The binder in this design run covers a patch of a bacterial NUDIX hydrolase made of a short helix and the loops around it. The patch mixes acidic and basic side chains with a tryptophan and a few small nonpolar residues.

Target sequence: MRRQEGSLEAEYVFRGRLLSVRVERAGDKVREVVEHPGAVAILALDGKGRVLLVRQYRHGAGRHLWEIPAGTLEPGEEPLRCAQRELWEETGLRAKRWRKLGAFYTSPGILDELMHLFLAEGLEGEPVPAPGEIEEIAFKEPREILESLGEGEFGDGKTLAALAFLLGRVEPGPLPLFPNSG

The starting design is a 92-residue minibinder: SFSLEDLLAAAGDDDGDDDDDDRIYRRLLRALASDPSFEEAEDVLQEAINSPNGFSPRFRAALIALRRKMRRQFSAEEFQEFDDLFYERYFQ

The predicted pose of the binder on its target:
């Protein structure tokens, strides 16, 4: 199906279970855009201020990475509800207190994924990795994570973004630059 | 997301707690293998959420799979009723 916007023509070249890919043409310019349903990420802190991380294989990166828990919105799902569900599904943990920190685009040059970031505190339960999906769970100091960036299995952008919110460099504002839900 | 293989791996955990937990877990597995009515699905969910082991790894895996099945099988309104029970137990 083609979408027209002035001299812009769009054609869907792939429609998958999660993603769609469209090609937009305007004169000689061509843009390849991946459509994503949107996502949540959870900055979960234990009573000592350590950050909850999960280790999983990432097919896009072709390697294992340590990341904050994250997941994709289901149709019609509110972001907070998704964050609570994904934390539990991936780790078996729940949290007593939740606050939305903000939202950001993860790779807006090619992907319209909007990531909703939540702070989770007052963790309850014993962490148990989701079988077949999460290989390990750990709690790490924010400084340890920052010092490991770019080395080994630390290279996840949403985890760095969450640490920026945690360290007070970026405060959630009443008027975000981009729309967010939740 | 959980596959059947992942559910079987979770089910390989120690299930020697008591007969009631094994019965509830088997009921969850039967619901996953069939096309339960909304009432049957809601009833097995209620039984599982009231179990002392409702937070165990094998119940978690089975409940996640059941929730996904119910989302595919029922109307948005029916699924919302089901999911609200799920949310109250596991996310509150």
């Amino acid at each position: 199906m083609r979408r027209q916007e002035g001299s812009l023509e769009a054609e869907y070249v792939f429609r998958g279970r999660l993603l769609s890919v469209r090609v937009e043409r305007a004169g000689d310019k061509v843009r390849e855009v991946v459509e994503h349903p949107g996502a949540v990420a959870i900055l979960a802190l234990d009573g000592k201020g350590r950050v909850l991380l999960v280790r999983q294989y990432r097919h896009g990166a072709g390697r294992h990475l340590w990341e904050i828990p994250a997941g994709t919105l289901e149709p019609g799902e509110e972001p907070l509800r998704c964050a609570q569900r994904e934390l539990w599904e991936e780790t078996g943990l729940r949290a007593k207190r939740w606050r939305k920190l903000g939202a950001f685009y993860t790779s807006p040059g090619i992907l319209d994924e909007l990531m909703h970031l939540f702070l989770a505190e007052g963790l309850e339960g014993e962490p148990v990795p989701a079988p077949g999906e999460i290989e390990e769970i750990a709690f790490k100091e924010p400084r340890e994570i920052l010092e490991s960036l770019g080395e080994g299995e630390f290279g996840d952008g949403k985890t760095l973004a969450a640490l920026a919110f945690l360290l007070g460099r970026v405060e959630p504002g009443p008027l975000p630059l981009f729309p967010n839900s939740g | 997301s959980f596959s059947l293989e992942d559910l079987l791996a979770a089910a390989g955990d120690d299930d020697g707690d008591d007969d009631d937990d094994d019965r509830i877990y088997r009921r969850l597995l039967r619901a996953l293998a069939s096309d339960p009515s909304f009432e049957e699905a809601e009833d097995v969910l209620q039984e599982a959420i009231n179990s002392p082991n409702g937070f165990s790894p094998r119940f978690r895996a089975a409940l996640i799979a059941l929730r996904r099945k119910m989302r595919r099988q029922f109307s948005a309104e029916e699924f919302q009723e089901f999911d609200d029970l799920f949310y109250e137990r596991y996310f509150q």

The target's helix presents R81, Q84, R85, W88 and E89. Nearby loops supply E74 and E77, G92 and R94, and the stretch from V128 to E133. The binder meets them mainly with its fourth and fifth helices. All structures and changes in binding described here are computed predictions, unconfirmed by measurement.

## Variant 1: R67Y + Y90L + F91L

If R67Y + Y90L + F91L is introduced, the predicted verdict is weaker binding. Both leucines stay against the target's W88, but the binder's Y67 cannot form arginine's salt bridges with the target's E74 and E77. The binder's R71 also loses its bridge to E74. Lost charge pairing is a plausible cause, though no substitution is isolated.

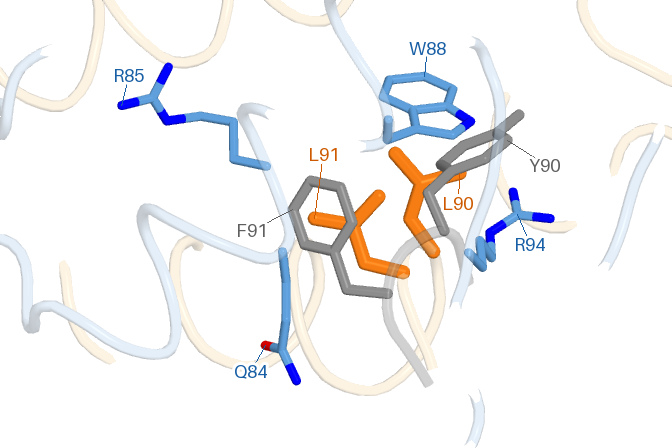
F91L and Y90L near the target's Q84, R85, W88 and R94, with old side chains gray, new ones orange and target residues blue. These views use one predicted model apiece and draw its polar contacts as dashes; the text goes by what most predictions agree on, which may be fewer bonds.

## Variant 2: R60I + R67N + F91S

R60I + R67N + F91S in the binder is expected to lower affinity sharply. The binder's R60 hydrogen-bonds to the target's backbone at W88, E89 and V128, which isoleucine's side chain cannot do. Its N67 trades two salt bridges for a hydrogen bond to the target's E89, and its small S91 reaches only the target's Q84. With three sets of contacts disrupted, the binder shifts position.

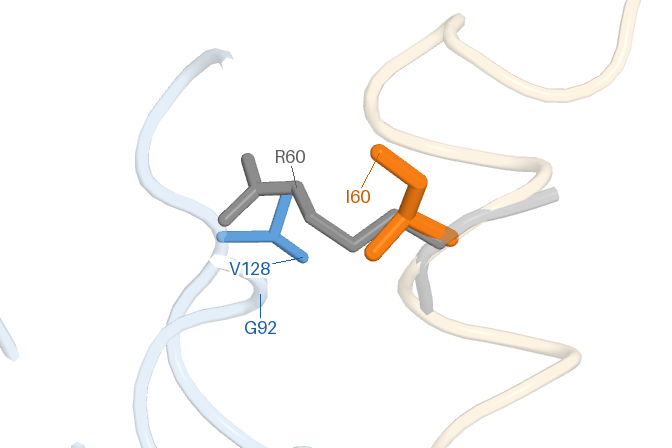
R60I near the target's G92 and V128, with the old binder laid onto the new pose.

## Variant 3: P57W + I64T + F91H

P57W + I64T + F91H is predicted to be unfavorable for binding. The binder's position 57 moves from the target's V128 to P131. The more polar T64 and H91 both lose contact with the target's W88, as does the binder's unchanged F86. Thinner nonpolar cover over the tryptophan may explain the decline.

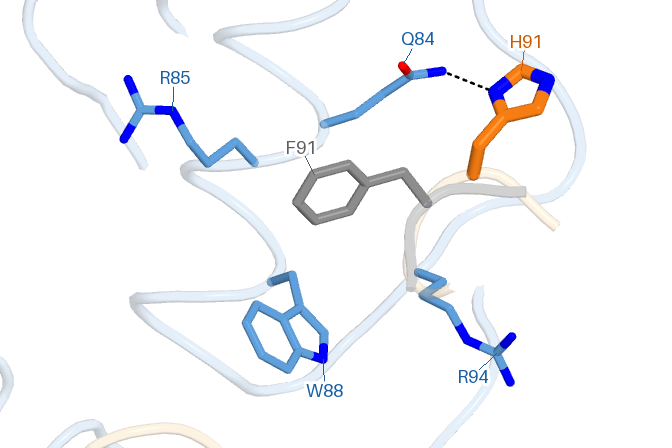
F91H beside the target's Q84, R85, W88 and R94.

## Variant 4: A61F

With A61F, the binder likely ranks above the running best. Alanine makes no lasting contact, whereas phenylalanine reaches the target's P131. Aromatic rings sit well against proline, and that added packing appears to outweigh two lost links, from the binder's S1 to the target's E133 and from its R67 to E77. A61F is carried forward.

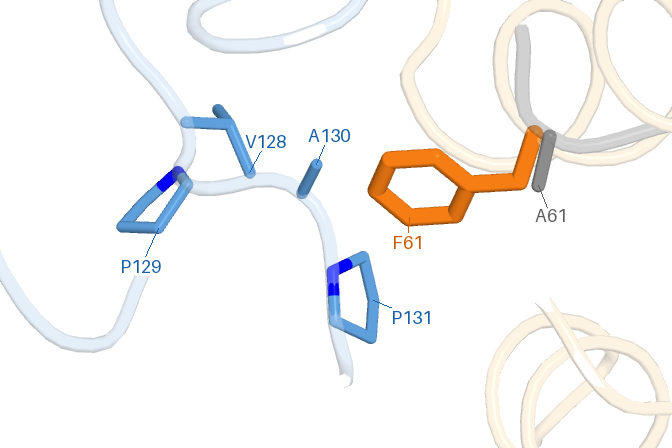
A61F beside the target's V128, P129, A130 and P131.

## Variant 5: R60Y + F86I + Y90L

Here is the call for R60Y + F86I + Y90L: predicted binding is far down. The binder's Y60 makes a hydrogen bond to the target's backbone at G92 but gives up arginine's whole network. Its I86 loses the target's W88, while L90 holds on to it. Both large drops so far involve replacing R60, which is suggestive, though other substitutions came along each time.

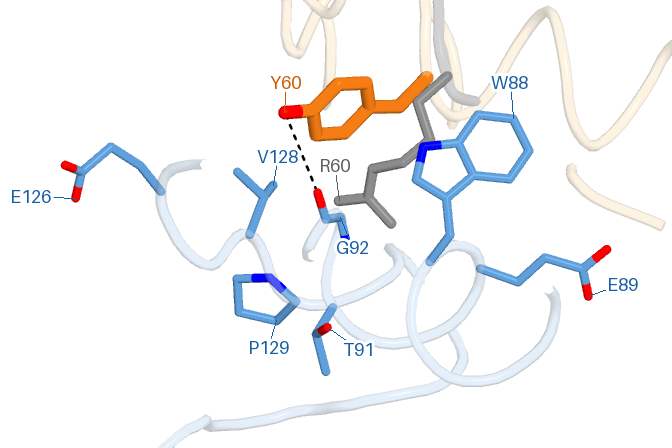
R60Y near the target's W88, E89, T91, G92, V128 and P129.

## Variant 6: R67K

Introducing R67K is predicted to impair binding. Lysine keeps the positive charge but pairs with the target's E89 instead of E74. It also stops packing against the target's R85 while staying near that like charge. Charge alone seems insufficient here, perhaps because arginine's longer, flat-tipped side chain can both reach E74 and lie against R85.

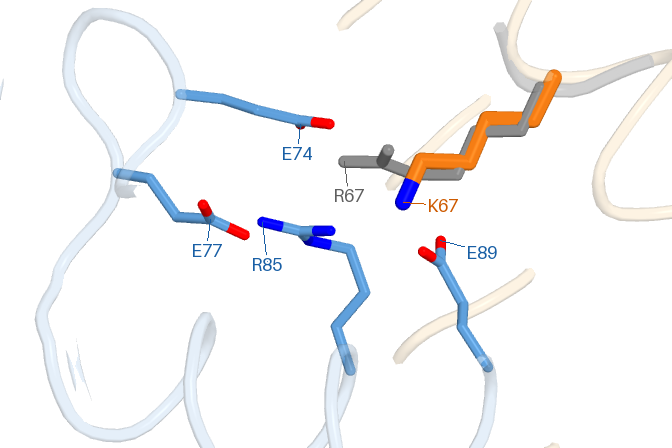
R67K among the target's E74, E77, R85 and E89.

## Variant 7: P57A

P57A in the binder is expected to leave affinity about intact. Proline rests against the target's V128, and alanine only grazes it, so this contact seems to contribute little. The running best keeps its proline.

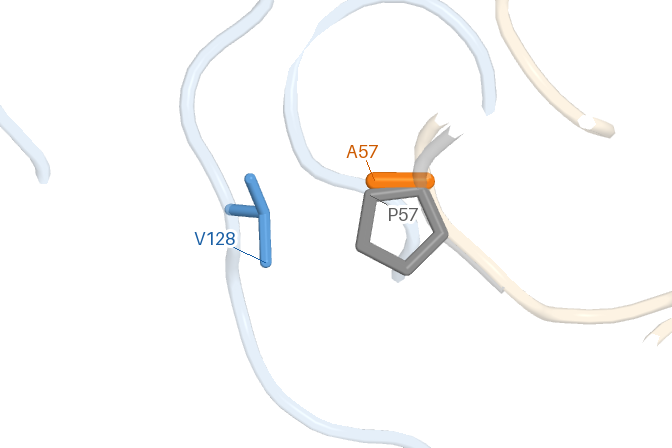
P57A next to the target's V128.

## Variant 8: F55H + R67Y + R68Q

F55H + R67Y + R68Q is modelled as strongly unfavorable for binding. The binder's H55 lets go of the target's R94. Its Y67 lies against the target's R85 and W88 but loses the salt bridge to E74, and its Q68 reduces the bridge with E89 to a hydrogen bond. Removing two positive charges from beside these glutamates probably accounts for much of the loss.

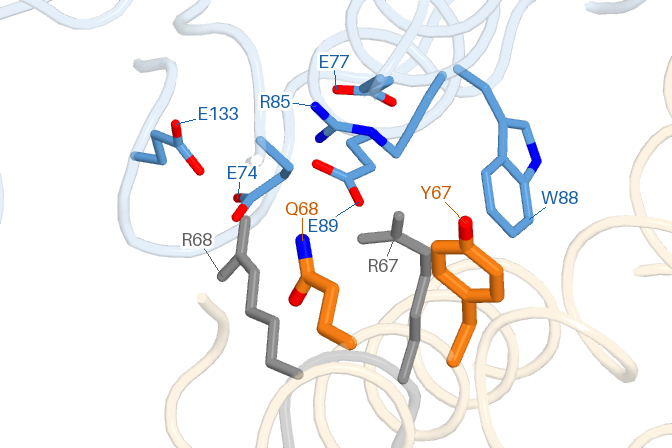
R67Y and R68Q near the target's E74, E77, R85, W88, E89 and E133.

## Variant 9: R68Y

With R68Y, the binder likely falls below the running best. Tyrosine packs against the target's E89 and hydrogen-bonds to both E89 and R85, but the salt bridge is gone. This single substitution suggests that neutral contacts are a poor replacement for a charged partner to E89.

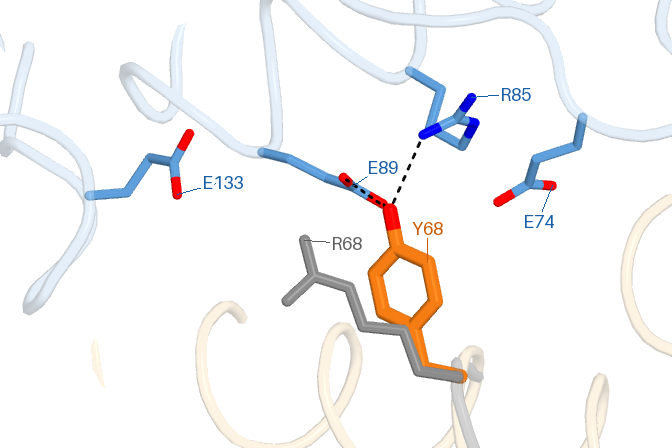
R68Y near the target's E74, R85, E89 and E133.

## Variant 10: D6I + D84N + Y90I

For D6I + D84N + Y90I, the call is that predicted binding goes up. The binder's I6 drops aspartate's contact with the target's P131, and its N84 holds the target's R81 by a hydrogen bond in place of a salt bridge. Its I90 stays against the target's W88 and adds a hydrogen bond from its own backbone to R94.

That bond also appeared with Y90L in two weaker-ranked variants, and the contacts do not clearly explain the gain. All three substitutions join A61F in the running best.

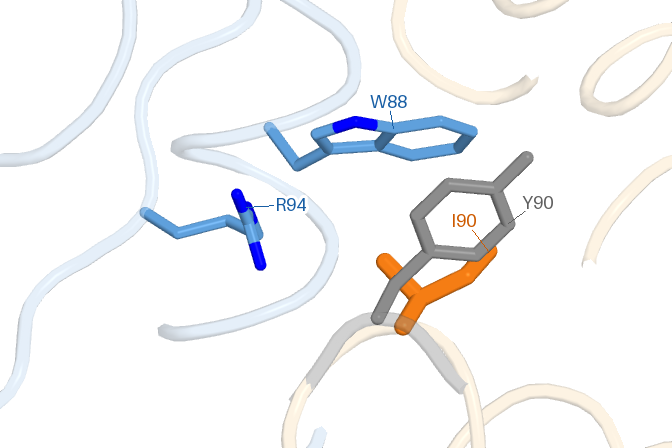
Y90I beside the target's W88 and R94.

## Variant 11: A11D + G54R + Y87M

If A11D + G54R + Y87M is introduced, the predicted verdict is essentially no change. The binder's positions 11 and 54 have no steady contact before or after. Its M87 still lies against the target's R81 but loses tyrosine's hydrogen bonds to E77 and the R81 backbone. The bond from the binder's I90 to the target's R94 also goes, so these links may be dispensable. The running best stands.

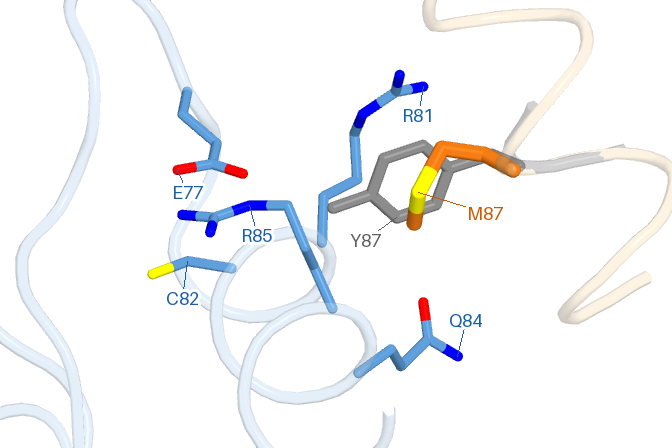
Y87M near the target's E77, R81, C82, Q84 and R85.

## Variant 12: A10M + F55K + F91I

A10M + F55K + F91I is expected to leave affinity roughly where it is, and is not carried forward. The binder's M10 only brushes the target's P131, and K55 brings a like charge near the target's R94. The binder's I91 loses R94 but preserves packing against the target's Q84, R85 and W88, suggesting that this position can do without an aromatic ring.

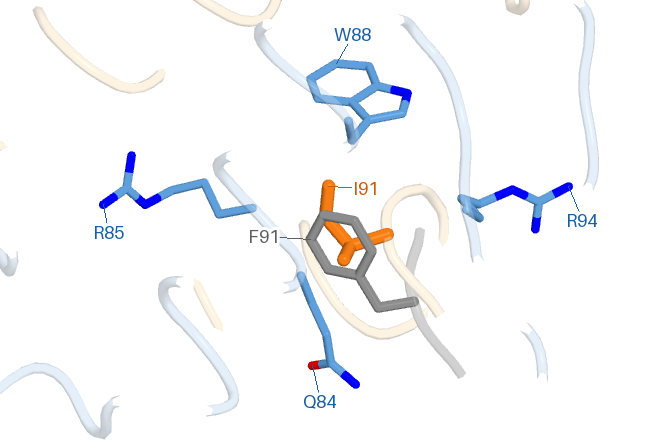
F91I beside the target's Q84, R85, W88 and R94.

## Variant 13: F55K

F55K alone is predicted to be neutral for binding. Like phenylalanine, lysine packs against the target's R94, despite their shared positive charge. A flexible side chain in a binder loop may be able to offer its carbon chain while keeping its charged tip tolerably distant. F55 stays.

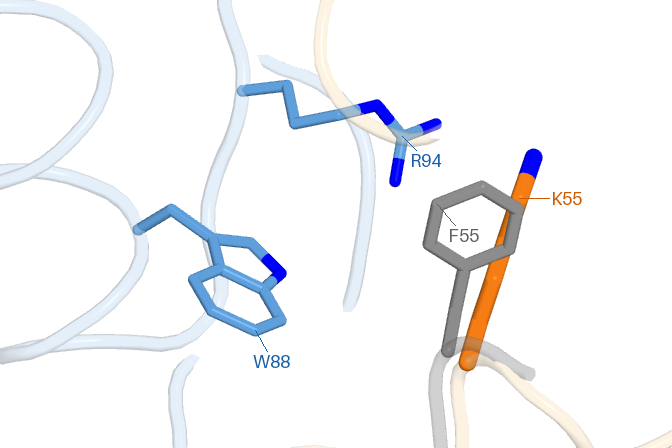
F55K near the target's W88 and R94.

## Variant 14: F55M

With F55M, the binder likely ranks alongside the running best. Methionine keeps the contact with the target's R94 and also reaches W88, with no evident benefit. Position 55 appears tolerant, and again the phenylalanine remains.

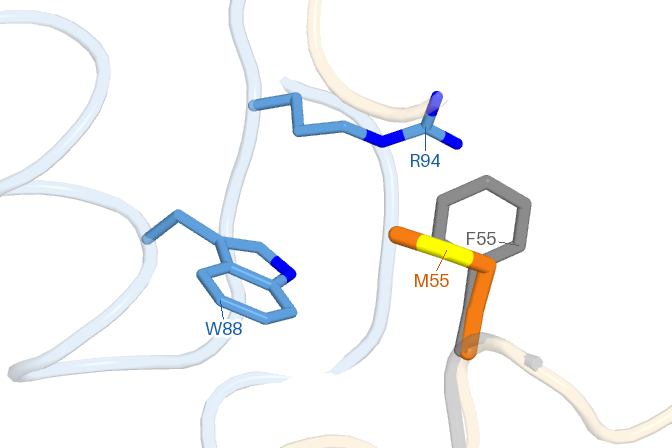
F55M near the target's W88 and R94.

## Variant 15: R67M + Q80E + D83K

Here is the call for R67M + Q80E + D83K: predicted binding drops steeply. The binder's R67, which bridges both the target's E74 and E77 in the running best, becomes a methionine with no lasting contact. Its E80 loses a faint touch on the target's R81. Reversing the charge at binder position 83 removes a salt bridge and a hydrogen bond to R81, and the binder's N84 lets go too. Two charged anchors fail together, so their shares cannot be separated.

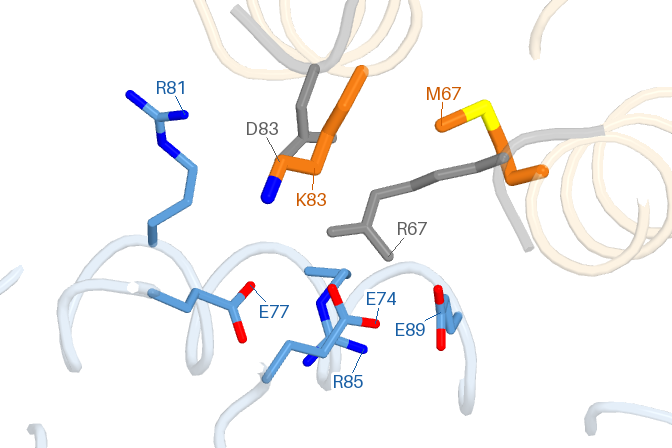
R67M and D83K near the target's E74, E77, R81, R85 and E89.

## Variant 16: S1G

Introducing S1G is predicted to make little difference. Serine and glycine both just skim the target's P131 and E133, so there seems to be little to lose at this end of the binder. The serine stays.

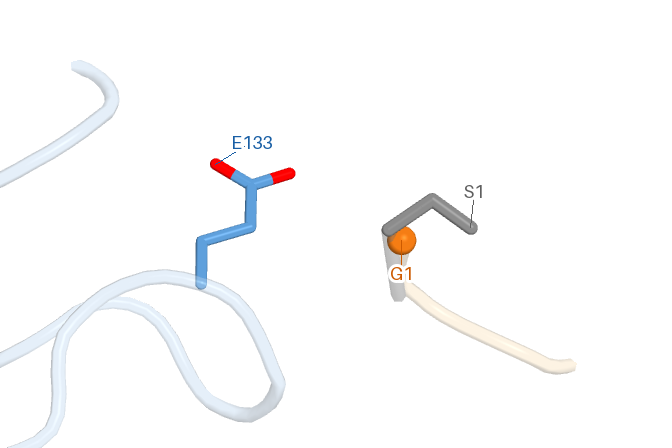
S1G near the target's E133.

## What the target wants

The best design is variant 10, carrying D6I + A61F + D84N + Y90I. It is predicted to bind far better than the start, with a confidently modelled interface.

Final sequence: SFSLEILLAAAGDDDGDDDDDDRIYRRLLRALASDPSFEEAEDVLQEAINSPNGFSPRFRFALIALRRKMRRQFSAEEFQEFDNLFYERIFQ

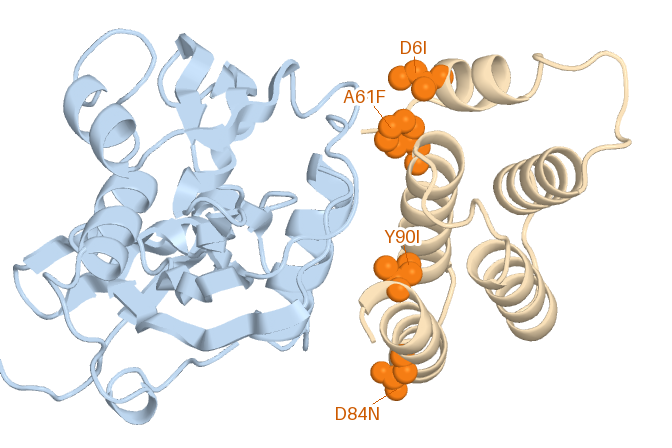
The final complex, with the target pale blue, the binder pale orange and side chains that differ from the start as orange spheres.

The predictions favor nonpolar cover over the target's W88, supplied by the binder's L63, I64, F86, I90 and F91. Isoleucine appears acceptable at binder position 91, while serine and histidine occur only in weaker-ranked variants. An aromatic ring at binder position 61, against the target's P131, is the one gain traced to a single substitution.

Around that center, the predictions favor arginine at binder position 67, facing the target's E74 and E77, and at 68, facing E89. They also support keeping the binder's R60 against the target's backbone and its D83 against R81, although neither was changed alone. Binder positions 1, 55, 57 and probably 87 leave more freedom.

The changes to avoid are those that strip packing from the target's W88 or remove the binder's arginine anchors. At position 67, even lysine is predicted to fall short.